# Design review: a minibinder for a molybdenum-pterin binding domain

The starting design is a 91-residue minibinder that lays two strands and two helices against a molybdenum-pterin binding domain-containing protein from Actinomycetota. The target sequence may represent one domain of that protein.

Target sequence: MLVSTRNKIPARVVGITKGDATANVELDAAGLRLVAAITVEAADELGLREGSEVVALVKASDMMLAVDG

Starting design: SNYVRIILESRSGRRLVMEPGGGSNEAIGQAGIRLMMLLMRMSPELRDRVIEMAIEVVRRARSEEELYERLARLVRRARRLLEEEEAAAAQ

Backbone model:
């Protein structure tokens, strides 16, 4: 079984907004903005805070493109 | 349930958003990620120009086939622009 290719994007946490169940984690990747939506439990387990260095894993097969604005 | 949204914003405030769950074919997603990886290497001025071009590609494409074709062409153009910028910086 072949595993889908994942893209590894090194990034730094620049902000975390926790709701009841979901945390939005704002990341900076070489000046580009990413927002990761994860569970609050996952964010807590990972110990994420401003300044945390992370690797975002992104699969091309799941992405769509849209224009906002 | 975890996912990543990538937000490319131009100086005009227009945004190209890449996020999971759209039903896009894999080739379109790959082209978008390739474009993002090139943008990470560009100067802010070149990056803004290329983001605006990408926004227009997405806005104007009338099918997934046209979107892929135009996006792939943009990726090739962006790679050339980056190579030119890097060559000029080395002089």
């Amino acid at each position: 079984m072949l595993v889908s290719t994942r893209n590894k994007i090194p990034a730094r946490v620049v902000g975390i907004t926790k709701g009841d169940a979901t945390a939005n984690v704002e990341l900076d990747a070489a000046g580009l903005r990413l927002v990761a939506a994860i569970t609050v439990e996952a964010a807590d387990e990972l110990g994420l805070r401003e300044g945390s260095e992370v690797v975002a894993l992104v699969k091309a097969s799941d992405m769509m493109l849209a224009v906002d604005g | 349930s975890n996912y990543v949204r990538i937000i490319l914003e131009s100086r005009s405030g227009r945004r190209l958003v890449m996020e999971p769950g759209g039903g896009s074919n894999e080739a379109i997603g790959q082209a978008g990620i390739r474009l993002m990886m090139l943008l990470m290497r560009m100067s802010p001025e070149l990056r803004d120009r290329v983001i605006e071009m990408a926004i227009e590609v997405v806005r104007r494409a009338r099918s997934e086939e046209e979107l892929y074709e135009r996006l792939a062409r943009l990726v090739r153009r962006a790679r050339r622009l980056l190579e030119e910028e890097e060559a000029a910086a080395a002089q």

The binder's first strand pairs with the backbone of target Arg33, Val35 and Ala37, and its second with that of target Met64, Ala66 and Asp68. From the first helix, binder Ile33, Met36 and Met40 cover a largely nonpolar surface that includes target Ile9, Ala29, Leu32 and Val58. The second helix reaches target Ala30 and Leu32 at one end and Leu65 to Val67 at the other. Every structure and binding outcome here comes from computation rather than experiment.

1. The binder with Glu19Gln + Arg34Asp is predicted to outbind the starting design. On the second strand, Gln19 keeps the backbone hydrogen bond to target Met64, while position 34 on the first helix has no consistent target contact before or after. Both edits alter charge, so electrostatics may contribute, but the contacts do not explain the gain. Both are carried forward.

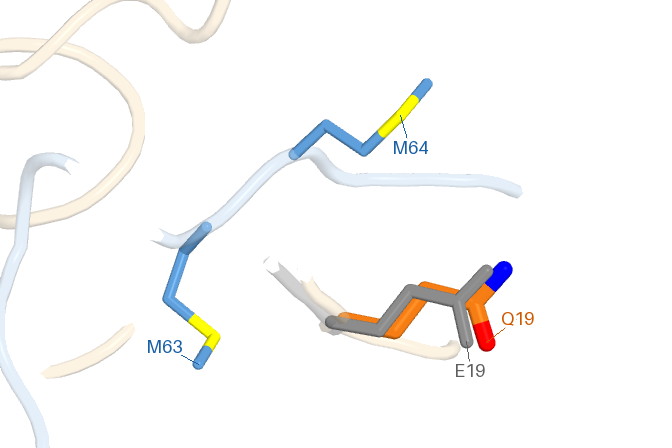
Glu19Gln is shown near target Met63 and Met64, with the old side chain gray, the new one orange and target residues blue. In every panel, a dashed line is a polar contact in that particular model; a bond that most other predictions lack is treated as absent in the text.

2. Ile6Glu + Glu26Asn, compared with the best design so far, is predicted to reduce affinity sharply. Binder Ile6 normally rests on target Leu34, and binder Glu26 on target Ala60 and Ser61. The variant cannot be placed reliably, so its contacts are unknown. Burying a carboxylate against leucine is a plausible cost, though the edits are not separated. Neither is kept.

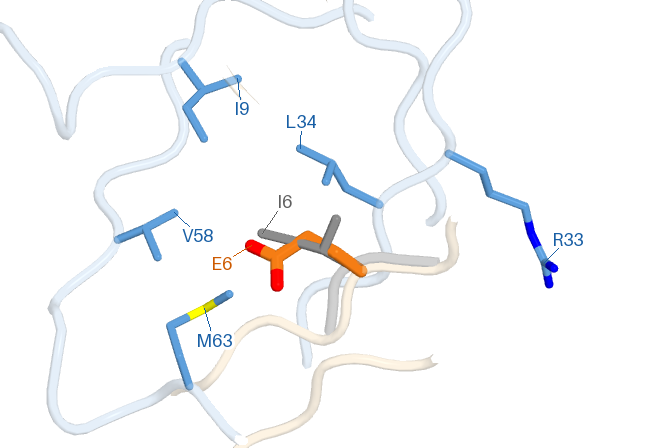
Ile6Glu is shown with target Ile9, Leu34, Val58 and Met63.

3. Swap in Arg5His + Ile6Leu and the model gives a weaker binder. These first-strand positions retain, respectively, the backbone bond to target Val35 and the packing against target Leu34. Elsewhere, binder Ile28 replaces Leu16 against target Leu65. Leucine favors strands less than the beta-branched isoleucine does, which may matter, but the contacts show no clear cause. The pair is dropped.

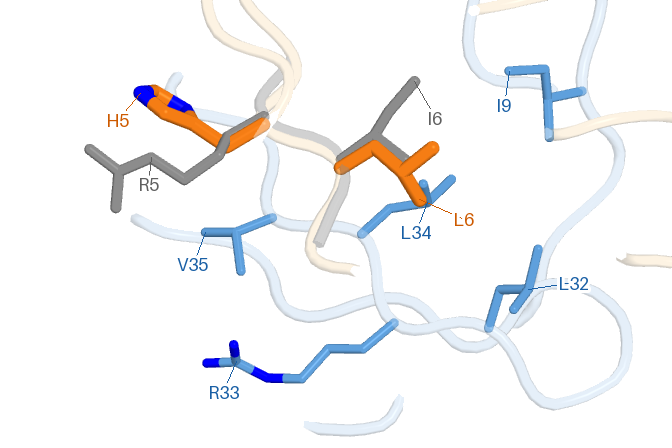
Arg5His + Ile6Leu is shown beside target Ile9 and Leu32 to Val35.

4. Leu39Val + Arg59Val is evaluated for its effect on binding, and the computed call is neutral. Val39 on the first helix meets target Leu32, which the leucine only grazes, and Val59 on the second helix preserves contact with target Val67. This suggests that position 59 can do without its charge. The best design so far is unchanged.

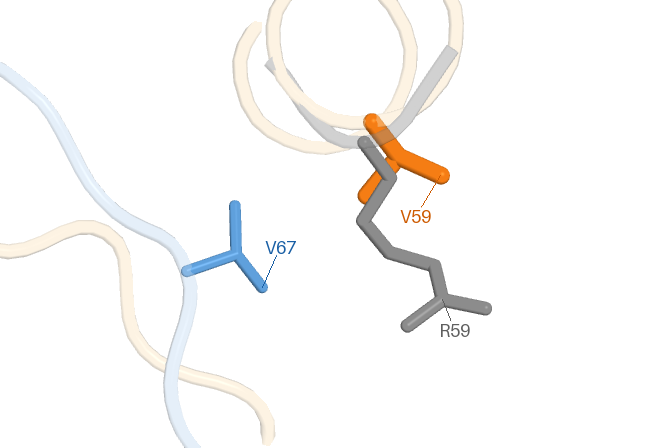
Arg59Val is shown next to target Val67.

5. With Tyr3Phe + Ile33Glu, predicted binding weakens greatly, and no dependable bound arrangement emerges. Binder Tyr3 contacts target Ala37 through packing and a backbone bond, both of which phenylalanine could in principle supply. Binder Ile33 sits among target Asn7, Val58, Ala60 and Met63, so a charge in that mostly nonpolar site is the likelier culprit. Both edits are discarded.

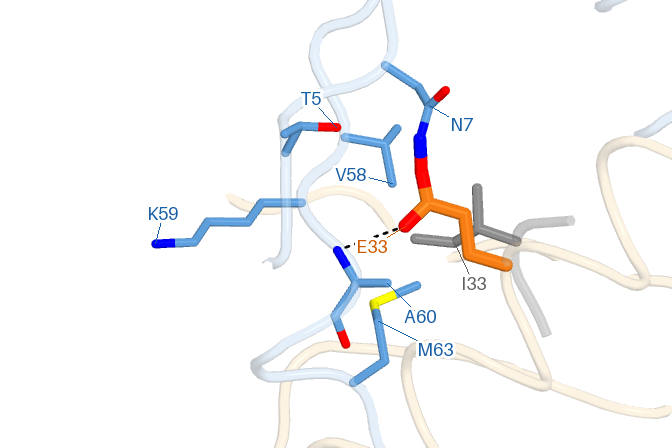
Ile33Glu is shown among target Asn7, Val58, Ala60 and Met63.

6. The binder with Met40Phe + Arg59Lys is expected to underperform the best design so far. Before the edits, binder Met40 spans target Ile9, Ala29, Ala30 and Leu32, and binder Arg59 lies against target Val67. A rigid ring may fit less well than flexible methionine, but the variant's placement is too uncertain to confirm this. Neither edit is retained.

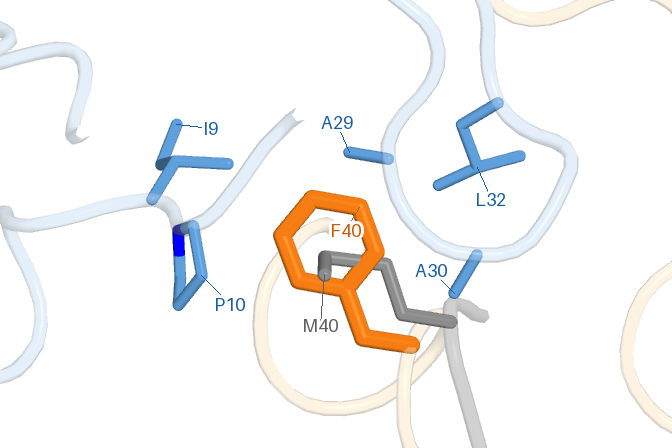
Met40Phe is shown with target Ile9, Ala29, Ala30 and Leu32.

7. Val17Ala + Gln30Lys is predicted to lower affinity relative to the best design so far. Ala17 still pairs with the backbone of target Ala66, although alanine is a poorer strand former. On the first helix, Lys30 loses the glutamine's hydrogen bond to target Asn7 and most of its contact with Ala60, which binder Glu26 also leaves. Either edit could be responsible, and both are dropped.

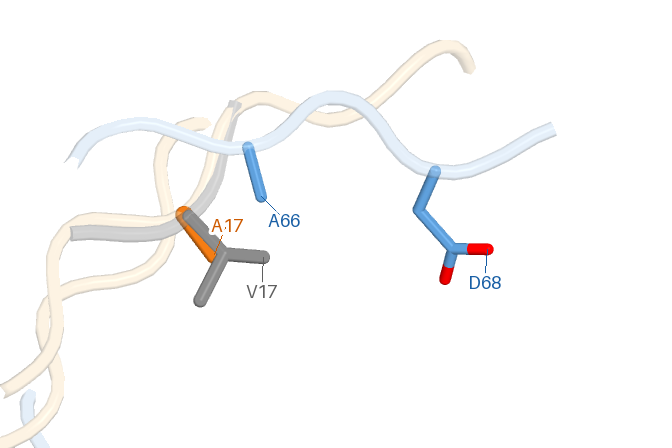
Val17Ala is shown beside target Ala66 and Asp68.

8. Swap in Gly22Pro + Met36Phe and the design ends up a much stronger predicted binder. Phe36 keeps the methionine's contacts with target Ile9 and Leu32 and adds Ala29 and Leu34, suggesting that the ring fills this hydrophobic patch more completely. Pro22 only brushes target Met64 but may stiffen the loop before the first helix. The credit cannot be divided, and both edits join the best design so far.

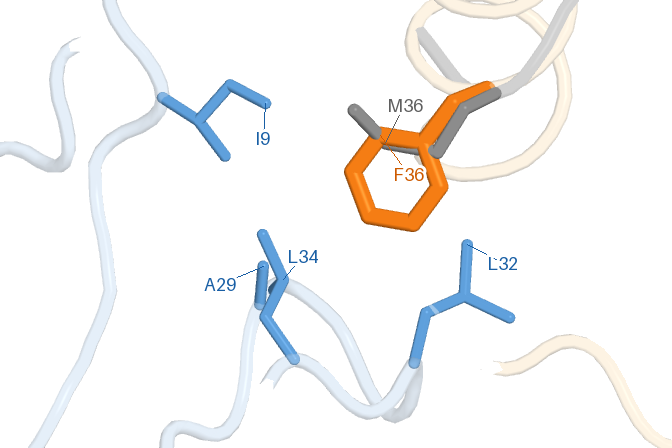
Met36Phe is shown among target Ile9, Ala29, Leu32 and Leu34.

9. For Pro22Val + Arg47His, the computed call on binding is neutral. Val22 stays at the fringe of target Met64. On the second helix, His47 still lies against target Leu32 but lacks the arginine's hydrogen bond to the Ala30 backbone. Binder Ser24 switches its hydrogen bond from target Asp62 to Ser61, and binder Ile33 gains target Met63. The lost bond seems dispensable or compensated for. The pair is not adopted.

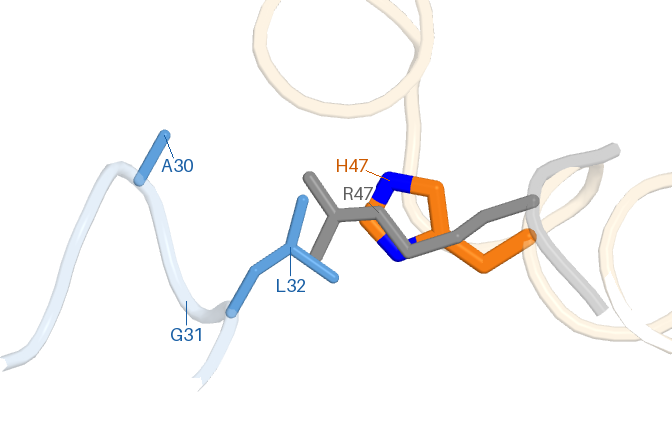
Arg47His is shown near target Ala30, Gly31 and Leu32.

10. With Leu16Met + Ile33Met, modelled binding weakens. Met16 reaches target Val67 as well as Leu65, and Met33 has the same partners as the isoleucine. However, binder Ser24 and Gln30 lose their hydrogen bonds to target Asp62 and Asn7, and binder Glu26 leaves target Ala60. The longer side chains may unsettle the loop and first helix. Neither is kept.

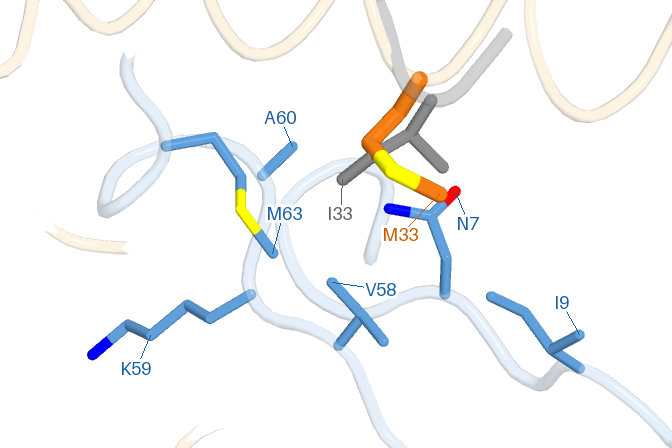
Ile33Met is shown with target Asn7, Val58, Ala60 and Met63.

11. The binder with Pro22Ile + Arg59Phe is predicted to fall far short of the best design so far. Ile22 remains marginal to target Met64, and the accompanying shifts at binder Ser24 and Ile33 match those in the neutral variant 9. Suspicion therefore falls on Phe59, which hardly reaches target Val67 where arginine packs against it. Both edits are set aside.

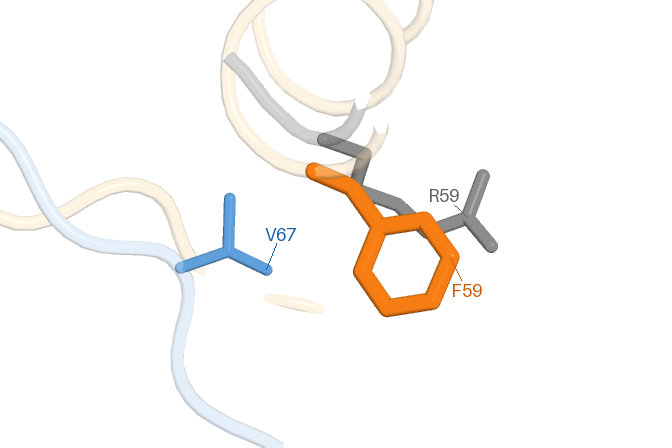
Arg59Phe is shown next to target Val67.

12. Val4Ala + Pro22Gly, compared with the best design so far, is predicted to reduce affinity greatly. Binder Val4 nestles against target Leu34, Ala36 and Val58, whereas alanine only skims them and probably leaves a gap. Gly22 has no lasting target contact and may loosen the loop, where binder Ser24 loses target Asp62. Both effects could contribute, and the pair is rejected.

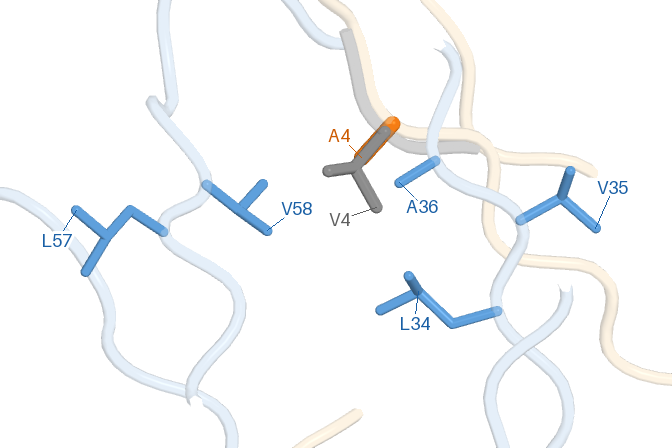
Val4Ala is shown with target Leu34, Ala36 and Val58.

13. Swap in Arg15Met + Arg59Tyr and the expected result is a weaker binder. On the second strand, Met15 retains the backbone bond and packing with target Asp68 but gives up the salt bridge, while also removing a positive charge near target Arg33. Tyr59, like phenylalanine there, makes scant contact with target Val67. Either loss may account for the outcome, and neither edit goes forward.

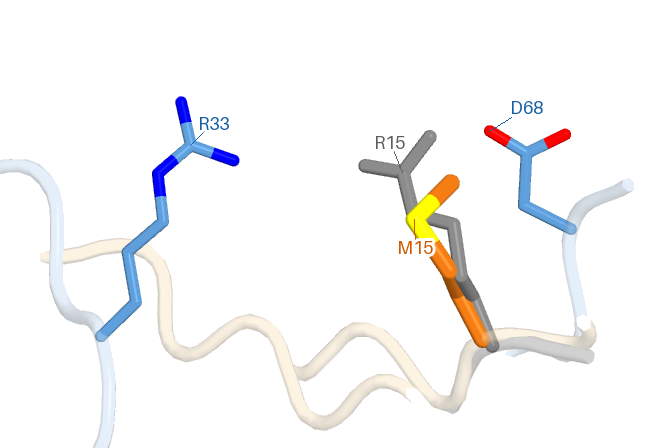
Arg15Met is shown with target Arg33 and Asp68.

14. Phe36Tyr + Tyr68Trp is evaluated for binding, and the computed call is strongly unfavorable. Tyr36 keeps target Ile9, Leu32 and Leu34 but loses Ala29, and its hydroxyl is probably costly to bury in this nonpolar patch. Binder position 68, on the third helix, has no stable target contact in either form, though tryptophan could disturb the fold. Both edits are dropped.

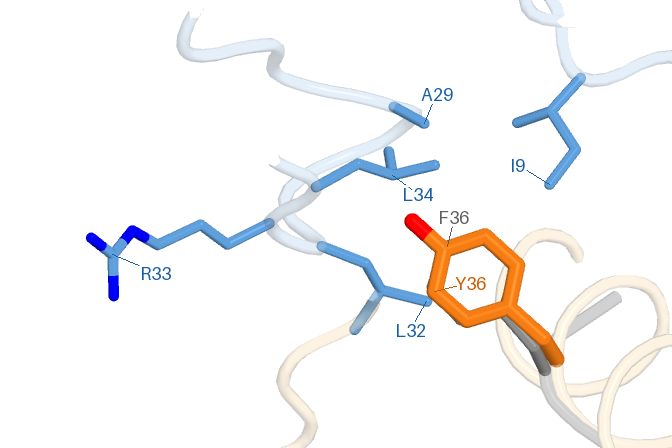
Phe36Tyr is shown among target Ile9, Ala29, Leu32 and Leu34.

15. With Leu16Tyr + Glu26Arg, predicted binding falls steeply. Tyr16 stays on target Leu65, while Arg26 keeps target Ser61 but loses Ala60. Packing shifts elsewhere too: binder Met18 and Ile28 gain target Met63 and Leu65, respectively, and binder Ile7 stops packing against target Arg33. Extra bulk on the strand or reversed charge near the start of the helix could be responsible. Neither edit is retained.

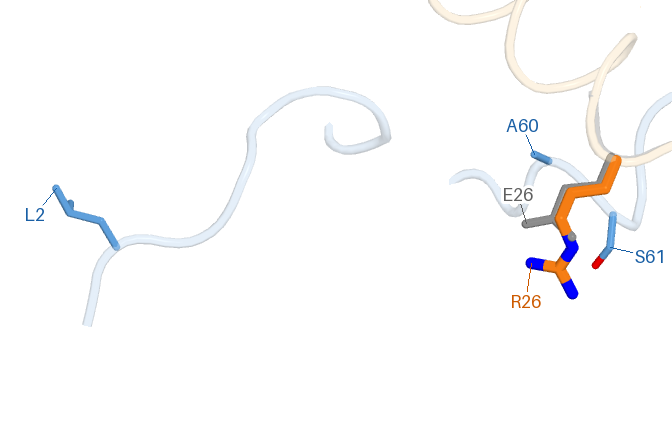
Glu26Arg is shown near target Leu2, Ala60 and Ser61.

16. The binder with Gly29Ala + Ile33Leu is predicted to underperform the best design so far by a wide margin. Ala29 presses on target Ala60 and Met63, which glycine scarcely meets, and Leu33 keeps the isoleucine's partners. Yet binder Ile7, Phe36 and Val58 lose packing with target Arg33, Ala29 and Leu65, respectively. The added methyl or altered branching may prop the first helix out of position. The pair is discarded.

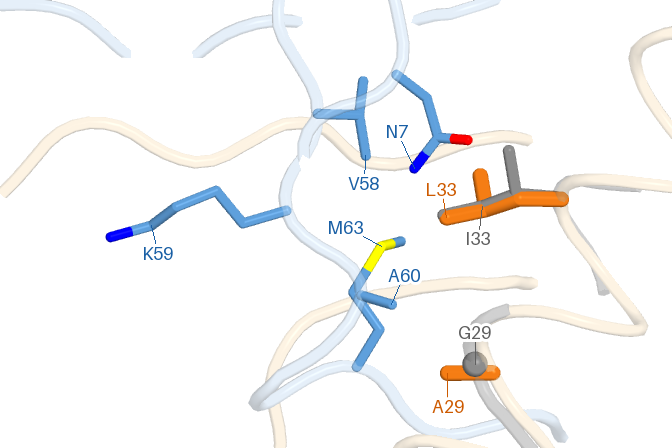
Gly29Ala + Ile33Leu is shown with target Asn7, Val58, Ala60 and Met63.

17. Met37Lys + Leu71Ile, compared with the best design so far, is predicted to enhance affinity. On the first helix, Met37 merely grazes target Lys8, whereas Lys37 hydrogen-bonds to the backbone of target Thr5 and Lys8 and lies along Arg6. An amino group suits exposed backbone carbonyls, making this a plausible source of the gain. Ile71 may also help: it stays on target Leu65, now joined by binder Ile28. Both edits are carried forward.

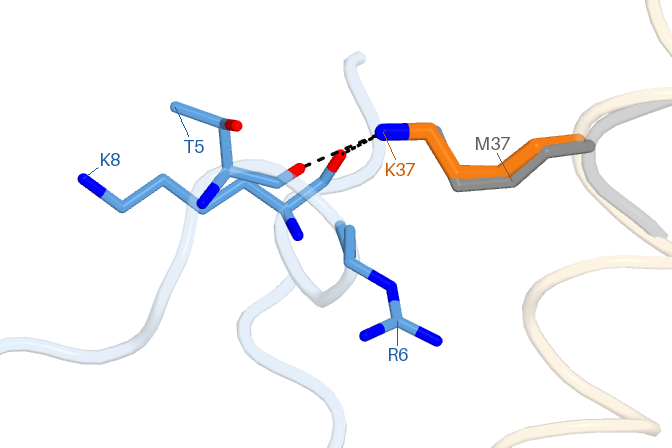
Met37Lys is shown beside target Thr5, Arg6 and Lys8.

18. Swap in Val4Thr + Phe36Tyr and the model gives a far weaker binder. Thr4 keeps target Leu34 and Val58 but loses Ala36, and binder Leu16 leaves target Leu65. Tyr36 retains all the phenylalanine's partners here, including target Ala29, so a buried hydroxyl is a better shared explanation for the two Tyr36 variants than lost contact. Threonine adds another hydroxyl in nonpolar surroundings and may share the blame. Neither edit is kept.

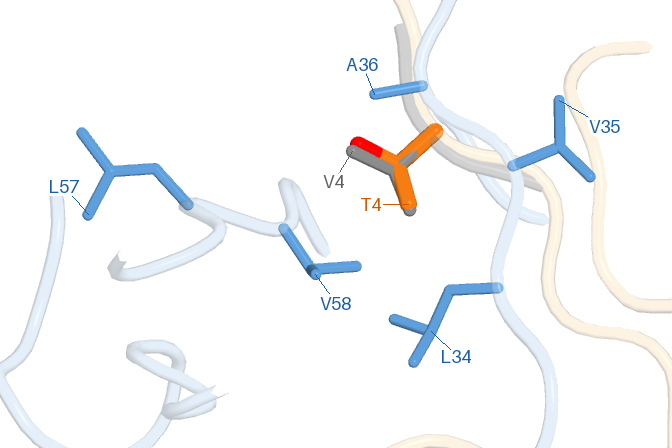
Val4Thr is shown with target Leu34, Ala36 and Val58.

## The best design overall

Variant 17 is the best overall, carrying Glu19Gln + Gly22Pro + Arg34Asp + Met36Phe + Met37Lys + Leu71Ile. It is predicted to bind far better than the starting design, and its interface is modelled with confidence. In this complex, binder Asp34 forms a salt bridge with target Arg6, a contact not seen when that edit first appears.

Final design: SNYVRIILESRSGRRLVMQPGPGSNEAIGQAGIDLFKLLMRMSPELRDRVIEMAIEVVRRARSEEELYERIARLVRRARRLLEEEEAAAAQ

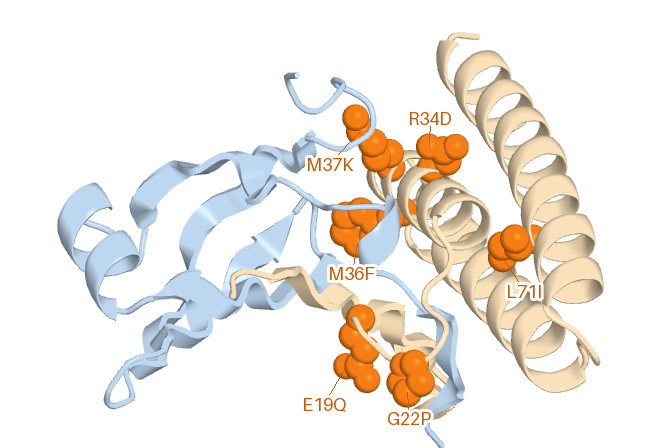
The whole final complex is shown with the target pale blue, the binder pale orange and side chains that differ from the start as orange spheres.

## What this target wants from a binder

The predictions favor backbone pairing along both target edges, Arg33 to Ala37 and Met64 to Asp68, supported by closely fitted nonpolar side chains. Because the edits come in pairs, preferences at single positions remain inferences. Binder Val4, Ile6, Ile33, Phe36 and Met40 cover the surface around target Ile9, Leu34 and Val58. The favored pattern is beta-branched hydrocarbon at 4, 6 and 33, a ring without a hydroxyl at 36, and a flexible chain at 40. Binder Leu16, Met18, Ile55, Val58 and Ile71 supply the packing around target Leu65 and Val67.

Along target Thr5 to Lys8, the predictions favor polar partners: binder Gln30, Asp34 and Lys37. They also support keeping binder Arg15 beside target Asp68, and binder Glu26 and Gly29 near target Ala60. Binder positions 22, 39, 47 and 59 appear to tolerate some change.

The predictions argue against glutamate at binder positions 6 and 33, hydroxyls at 4 and 36, a smaller side chain at 4, and aromatic rings at 16, 40 and 59. Even conservative replacements of binder Ile33 accompany weaker predicted binding, so shape seems to matter there as well as hydrophobicity.